# Fitting a minibinder to a streptococcal acetyltransferase

The site on this target, a GNAT family acetyltransferase from Streptococcus, posed a mixed chemical problem. Leucine, methionine and tyrosine side chains lay beside several carboxylates and an arginine, so a binder had to cover nonpolar surface among charges that are costly to strip of water. All structures and outcomes here were computed from modelled complexes, not measured.

Target sequence: MAITGIEQADILEIDKQVRLRRYDGQHDFSFEWHQDLELVWLIDGDQERYSLDLLNRMYDYLSKNGECYFIEIFEDNQFIPIGDVTLFADDFAIAIGDKRYWKKGIGTKVLQRMIERAREVGLEEIPVEEIYDWNTGPRKLFEKCGFEAVEKTKKGWSYKMIL

Starting minibinder, 88 residues: GRFNMEPTNKEDQIRDLEEAKKILFKLLVEAKEEKATNKQIAQIELSIDISESLIRKLRAGAPGIQEEFRRRGRQVFEFVDRILAEKQ

Structure prediction before any mutation:
Amino acid sequence: MAITGIEQADILEIDKQVRLRRYDGQHDFSFEWHQDLELVWLIDGDQERYSLDLLNRMYDYLSKNGECYFIEIFEDNQFIPIGDVTLFADDFAIAIGDKRYWKKGIGTKVLQRMIERAREVGLEEIPVEEIYDWNTGPRKLFEKCGFEAVEKTKKGWSYKMIL
Amino acid sequence: GRFNMEPTNKEDQIRDLEEAKKILFKLLVEAKEEKATNKQIAQIELSIDISESLIRKLRAGAPGIQEEFRRRGRQVFEFVDRILAEKQ
């Protein structure tokens, strides 16, 4: 229970093709996403690939401090992971690591479901510590869903949505 | 940098790792206060874990610790030097 006294759900349903599955300690399949410097630039604002040790530490941090879910797509009679999303009391992070699924509306579905989850756990707002200036897709996505810019940061803007 | 990249004896190696660890704990507090990214926080925490592991193994005389110190100790020291340079 990383955010409140409310337990993290095992599955957050979205539709027949997309769901969110609670992080279960297994993330080896995501290593390839974190070797992609384009993705690293968009998510982290740097050019530094993850070692396996750093990846392990990062997911340990996400799951201990927030509700971490893998974004899953139903394909070939099974759900496969394509990204992750984490809701913290004081931040929010979403990344679609599998580029085949970019620009297909999945980010919108995930963000809308996580807004619903944030209300379910009793949050009064969803803060986003930074959306980078060059990360225009996510910026437009967040703005469309009701997030507003709060303060300029070193590499972009912080955002929040009042629930 | 601030650290000897290849100290030759156990006591110097442990001293440098303890110094790096003190700096890393301070950096961790500062990173959380300044709302550093999750990746940056994970990098600091990883470096603390590596430092603690190396100290324990050096004190125990673990097999292969000198090669491990050269590899992983360098990782820690270079990371600390990089972050300190970025804060200037």

The binder initially met the site mainly through its second helix. Each candidate carried mutations in the binder and was compared with the parent sequence, the best design up to that point.

## 1. Positions 35 and 39

The first candidate had tyrosine in place of Lys35 and threonine in place of Lys39. Lys35, in a loop, had rested against target Glu129, while Lys39, in helix 2, had formed salt bridges with target Asp44 and Asp46. Predicted affinity worsened greatly, and the parent stayed. The complex could not be modelled with confidence. Losing the salt bridges was a plausible cause, though either mutation could have contributed.

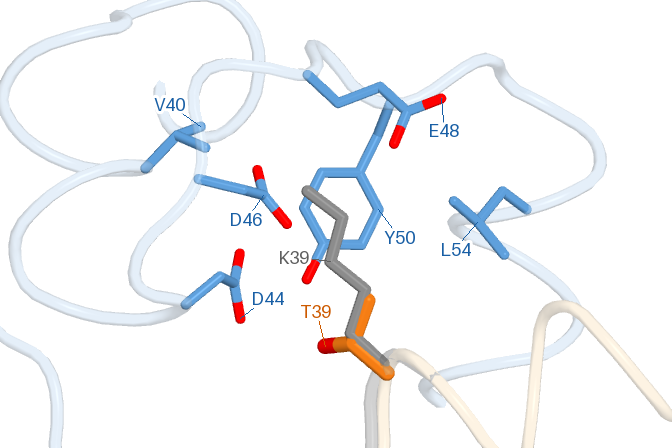
Threonine (orange) in place of Lys39 (gray), laid onto the parent's pose, with target Asp44, Asp46, Glu48 and Tyr50 in blue. Here and below, any dashes link polar atoms that lie close in one sampled model; the description keeps to bonds found in a majority of the models.

## 2. Position 42

Valine went in place of Ala42, a helix 2 residue touching target Arg57 and Met58. Modelling suggested better binding, and this became the parent sequence. Valine kept those partners and also reached target Leu54 and Tyr61, probably filling the nonpolar patch more fully. Binder Asn38 gained a hydrogen bond to target Tyr61, although binder Lys35 and Glu45 lost packing contacts.

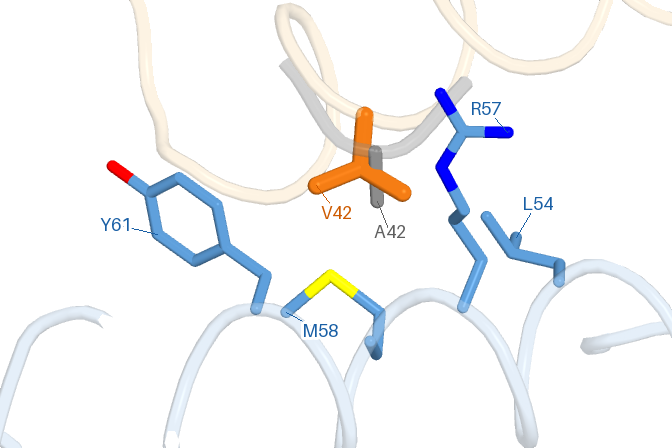
Valine in place of Ala42, with target Leu54, Arg57, Met58 and Tyr61.

## 3. Position 82

Lysine went in place of Arg82, which had formed a salt bridge from helix 3 to target Glu48. Predicted binding went up, and the mutation was kept. Lysine made the same bridge, and binder Lys39 gained contact with target Met58. So similar a set of contacts did not clearly explain the gain.

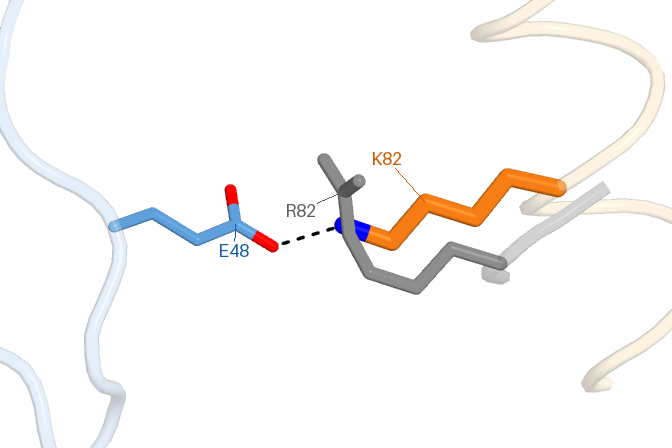
Lysine in place of Arg82, with target Glu48.

## 4. Positions 42 and 45

This candidate had alanine in place of Val42 and leucine in place of Glu45, both in helix 2. Valine had covered the nonpolar patch, and glutamate had paired with target Arg57. The computed effect on binding was an improvement, and both mutations were carried forward.

Leu45 lay against target Arg57, while Ala42 touched only target Met58. Binder Asn38 exchanged its hydrogen bond for contacts with target Met58 and Leu62. Since alanine had earlier fared worse than valine, leucine was the likelier source of the gain, perhaps because arginine offers a hydrocarbon stem as well as a charge.

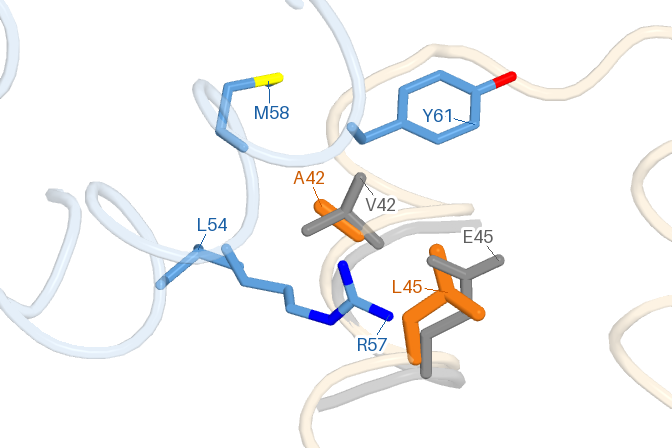
Alanine in place of Val42 and leucine in place of Glu45, with target Leu54, Arg57, Met58 and Tyr61.

## 5. Positions 42 and 43

Phenylalanine went in place of Ala42, and isoleucine in place of Gln43. Alanine had touched target Met58, while glutamine had hydrogen-bonded to target Glu48 and leaned on target Leu54. The pair sharply weakened predicted affinity and was dropped. The binder sat differently, with Phe42 against target Met58, Tyr61 and Leu62, and Ile43 just grazing target Leu42. The bulky ring, the missing hydrogen bond or both may have displaced it.

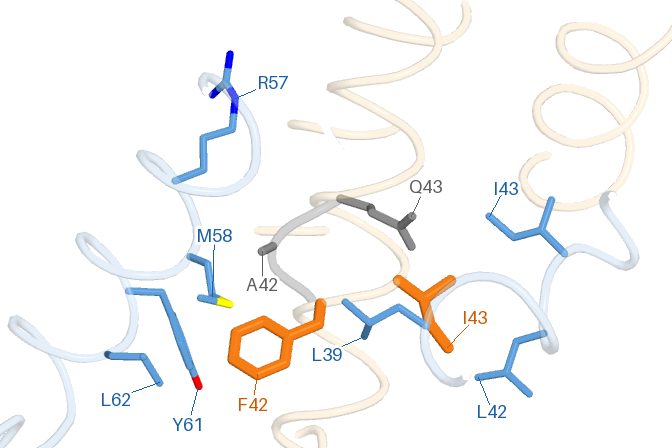
Phenylalanine in place of Ala42 and isoleucine in place of Gln43, with target Leu42, Met58, Tyr61 and Leu62.

## 6. Position 71

Glutamate went in place of Arg71, a helix 3 residue without a lasting target contact. The modelled interface was plausibly as stable as before, and the parent was retained. Glutamate found no partner either, which probably explained why reversing the charge mattered so little.

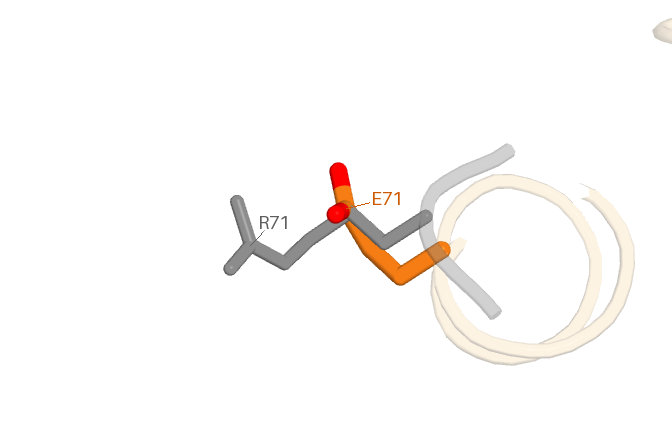
Glutamate in place of Arg71, with no target residue near enough to draw.

## 7. Position 49

Asparagine went in place of Asp49, which had made a salt bridge from helix 2 to target Arg57. Predicted affinity worsened, so aspartate stayed. Asparagine only brushed the arginine. Because the two side chains are similar in size, the loss pointed to the value of the negative charge.

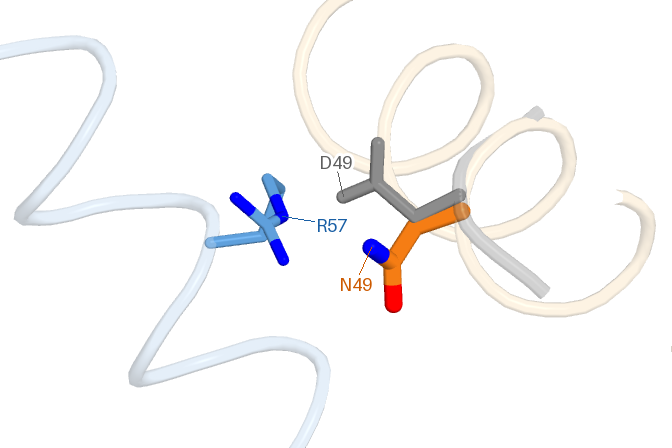
Asparagine in place of Asp49, with target Arg57.

## 8. Positions 42 and 49

This candidate put glutamine in place of Ala42, beside target Met58, and tyrosine in place of Asp49, the partner of target Arg57. Modelling suggested far poorer binding, and neither was kept. No reliable placement of the binder emerged. Crowding a polar group into the nonpolar patch and removing a salt bridge could each have hurt.

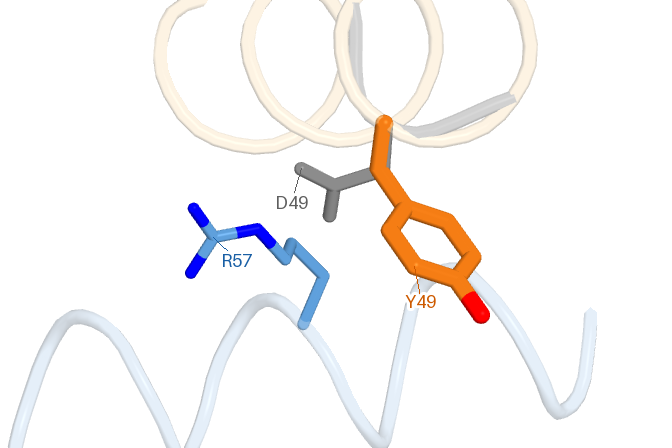
Tyrosine in place of Asp49, laid onto the parent's pose, with target Arg57.

## 9. Positions 36 and 42

Glycine went in place of both Ala36, a loop residue grazing target Glu129, and Ala42, which touched target Met58. Expected binding went down, and the parent stood. Gly36 still grazed its partner, but Gly42 only skimmed target Leu54 and Arg57, and binder Asn38 lost its packing against target Met58 and Tyr61. Glycine offers no side chain to bury and tends to loosen helices, though the two mutations were not tested apart.

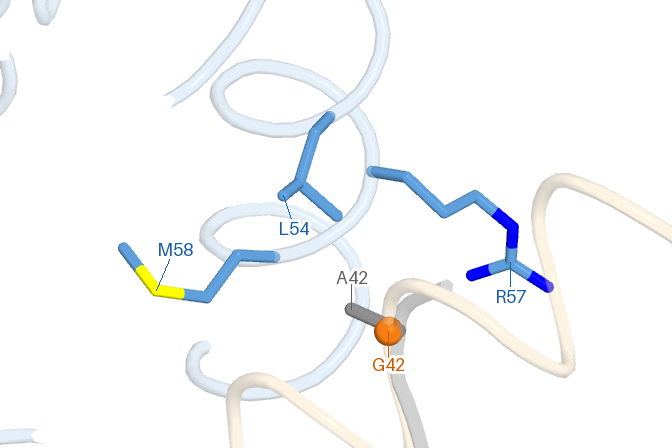
Glycine in place of Ala42, with target Leu54, Arg57 and Met58.

## 10. Position 5

Glutamate went in place of Met5, a loop residue with no persistent target contact. The predicted effect on binding was about neutral, and methionine was retained. Glutamate also stayed clear of the target, suggesting that this position had little bearing on the interface.

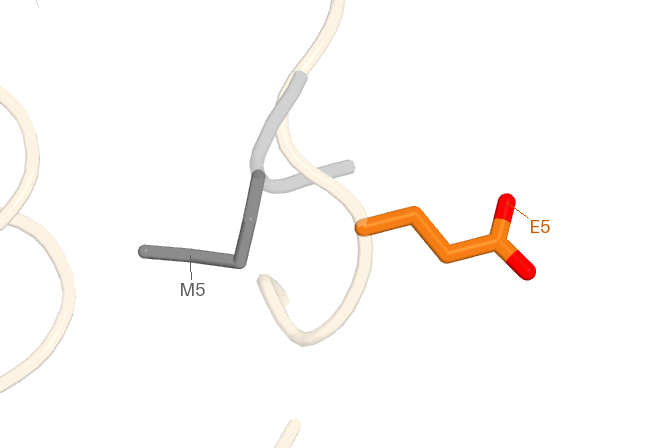
Glutamate in place of Met5, with no target residue near enough to draw.

## 11. Position 35

Isoleucine went in place of Lys35, which in this parent again rested on target Glu129. The mutation greatly weakened predicted affinity and was discarded. The model gave no trustworthy arrangement of the complex. A positive charge may have suited the acidic surroundings, but that contact had come and gone, and it hardly explained so large a loss.

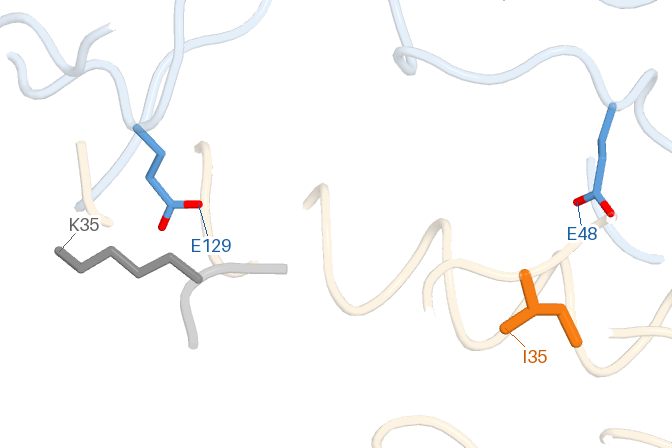
Isoleucine in place of Lys35, laid onto the parent's pose, with target Glu48 and Glu129.

## 12. Positions 25, 42 and 82

This candidate had lysine in place of Phe25, valine in place of Ala42 and histidine in place of Lys82. Phe25, in helix 1, had lacked a regular partner, Ala42 had touched target Met58, and Lys82 had paired with target Glu48. The modelled interface was plausibly more stable, and all three entered the parent sequence.

Val42 again spanned target Leu54, Arg57, Met58 and Tyr61, while neither Lys25 nor His82 held a target contact. Valine's earlier gain on its own made it the likeliest contributor, and the salt bridge from position 82 appeared dispensable.

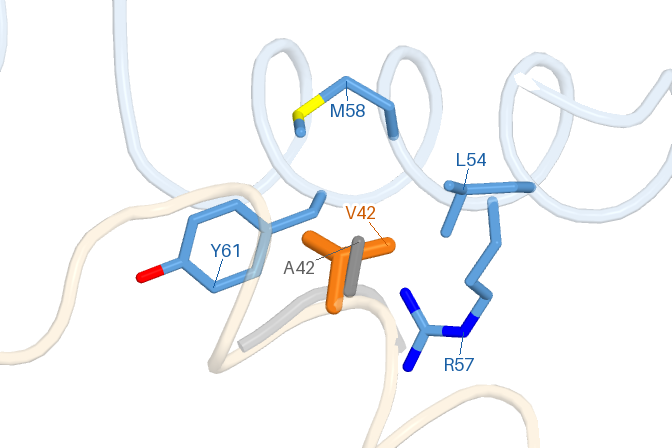
Valine in place of Ala42, with target Leu54, Arg57, Met58 and Tyr61.

## 13. Position 39

Threonine went in place of Lys39, this time alone. On the target, lysine had bridged Asp44 and Asp46, hydrogen-bonded to the Glu48 backbone and lain against Tyr50 and Leu54. Predicted affinity worsened greatly, so lysine stayed. Threonine hydrogen-bonded to target Asp44 and Tyr50, but the salt bridges vanished, as did the bond from binder Gln43 to target Glu48. A short, neutral side chain apparently could not satisfy this acidic cluster.

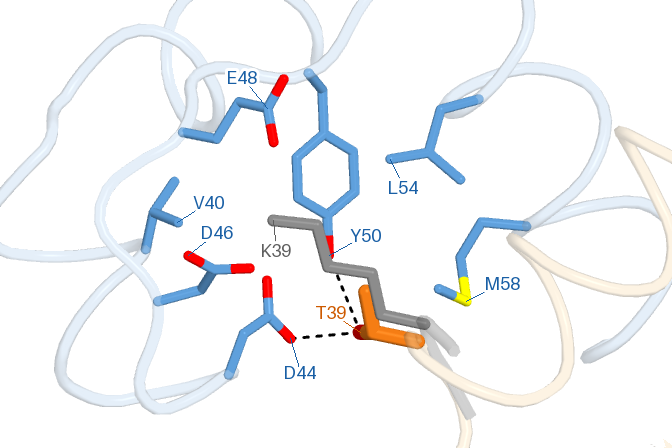
Threonine in place of Lys39, with target Asp44, Asp46, Glu48, Tyr50 and Met58.

## 14. Position 46

Methionine went in place of Leu46, a helix 2 residue nestled against target Asp53, Leu54 and Arg57. Modelling suggested much poorer binding, and leucine was retained. The binder adopted another pose, with methionine touching target Asp46 and Leu54. Both side chains are nonpolar, so leucine's branched shape may have been what mattered.

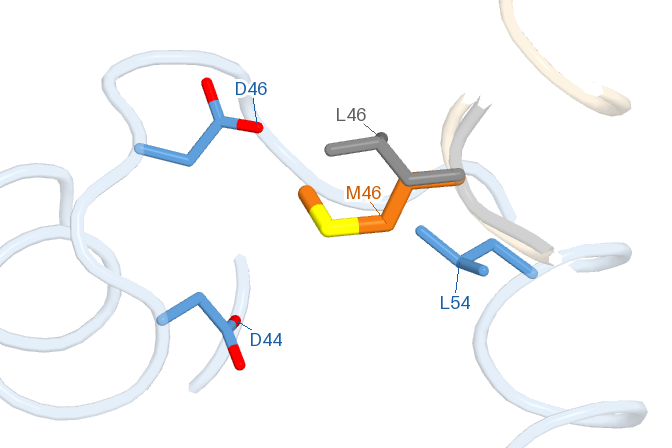
Methionine in place of Leu46, with the parent laid onto the candidate's pose beside target Asp44, Asp46 and Leu54.

## 15. Positions 36, 46 and 72

Here glutamate went in place of Ala36, tyrosine in place of Leu46 and glutamine in place of Arg72. Ala36 had grazed target Glu129, Leu46 had covered target Asp53, Leu54 and Arg57, and Arg72 had bridged from helix 3 to target Asp53. Predicted binding went down steeply, and none was kept.

Tyr46 hydrogen-bonded to target Asp53, but both it and binder Val42 lacked contact with target Leu54. Gln72 had no partner, and Glu36 remained marginal. Poorer packing and the lost salt bridge were both plausible causes.

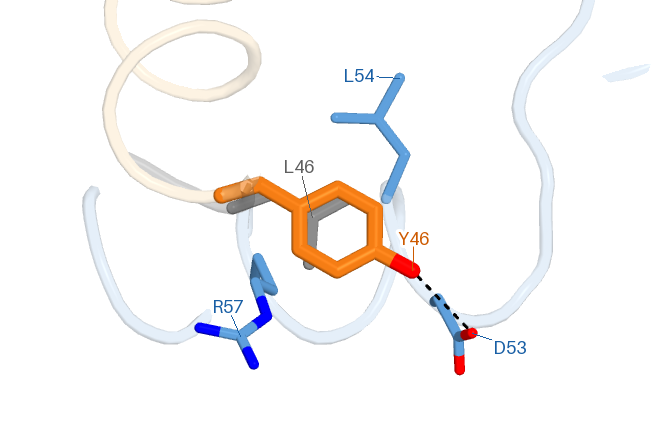
Tyrosine in place of Leu46, with target Asp53, Leu54 and Arg57.

## 16. Positions 36, 41 and 45

This candidate had aspartate in place of Ala36, methionine in place of Ile41 and aspartate in place of Leu45. Ala36 had skimmed target Glu129, both helix 2 residues had touched target Tyr61, and Leu45 had also met target Arg57. The set weakened predicted affinity severely and was dropped.

Asp36 and Met41 made no lasting target contact. Asp45 formed a salt bridge with target Arg57, but binder Leu46 lost its contact with that arginine. The new bridge and a regained hydrogen bond from binder Asn38 apparently could not repay the lost nonpolar packing.

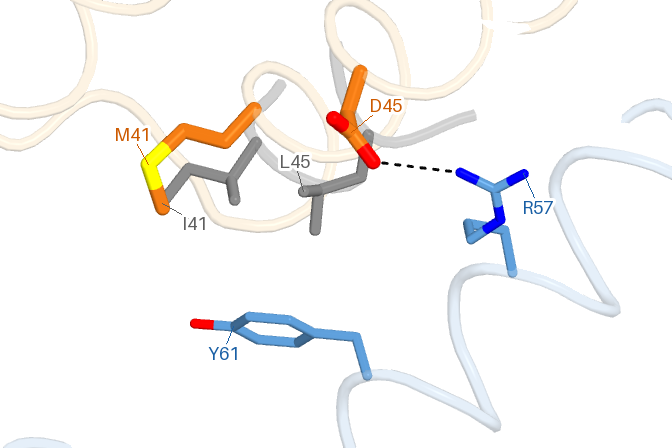
Aspartate in place of Leu45 and methionine in place of Ile41, with target Arg57 and Tyr61.

## 17. Position 46

Glutamate went in place of Leu46, which had sat against target Asp53, Leu54 and Arg57. The modelled interface was plausibly far less stable, and the parent stood. Glutamate still touched target Arg57 but brought its negative charge close to target Asp53. Binder Arg72 lost its bridge to that aspartate, and binder Leu45 left the target arginine. Repulsion probably disturbed these neighbouring contacts.

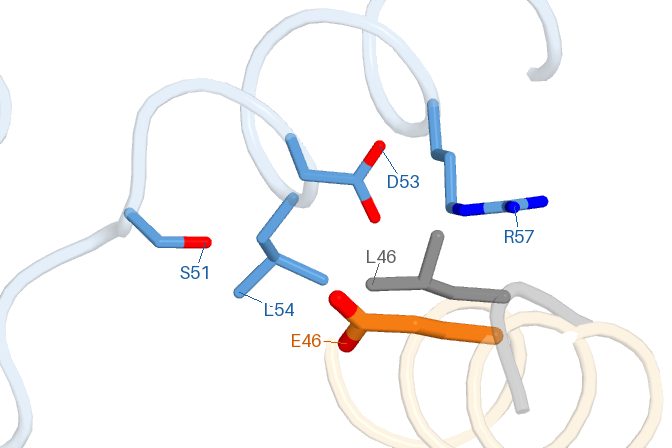
Glutamate in place of Leu46, with target Ser51, Asp53, Leu54 and Arg57.

## What the target wanted from a binder

The best design was candidate 12, predicted to bind far better than the start, with a confidently modelled interface. It carried lysine in place of Phe25, valine in place of Ala42, leucine in place of Glu45 and histidine in place of Arg82.

Final sequence: GRFNMEPTNKEDQIRDLEEAKKILKKLLVEAKEEKATNKQIVQILLSIDISESLIRKLRAGAPGIQEEFRRRGRQVFEFVDHILAEKQ

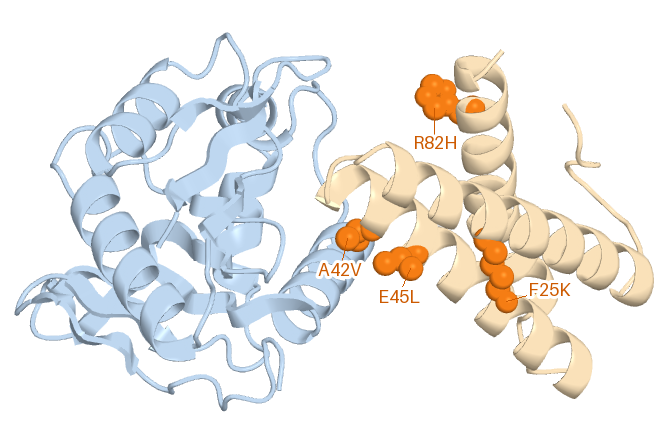
The final complex, with the target pale blue, the binder pale orange and side chains that differ from the start as orange spheres.

The predictions favored a nonpolar face on helix 2, with binder Ile41, Val42, Leu45 and Leu46, joined by Asn38, covering target Leu54, Arg57, Met58 and Tyr61. Shape appeared to matter: valine was preferred to alanine at position 42, and leucine to methionine at position 46.

Around that face, they favored complementary polar groups. Binder Lys39 met target Asp44 and Asp46, and binder Asp49 met target Arg57, each supported by a single mutation. Binder Gln43 met target Glu48, and binder Arg72 met target Asp53, though these were changed only in combinations. Lysine was also preferred at binder position 35, for unclear reasons, while positions 5 and 71 tolerated glutamate.

The predictions argued against removing the charge at binder position 39 or 49, or placing an acid at position 46. Less directly, they disfavored glycine, glutamine or phenylalanine at position 42, and giving up nonpolar contact for a salt bridge at position 45.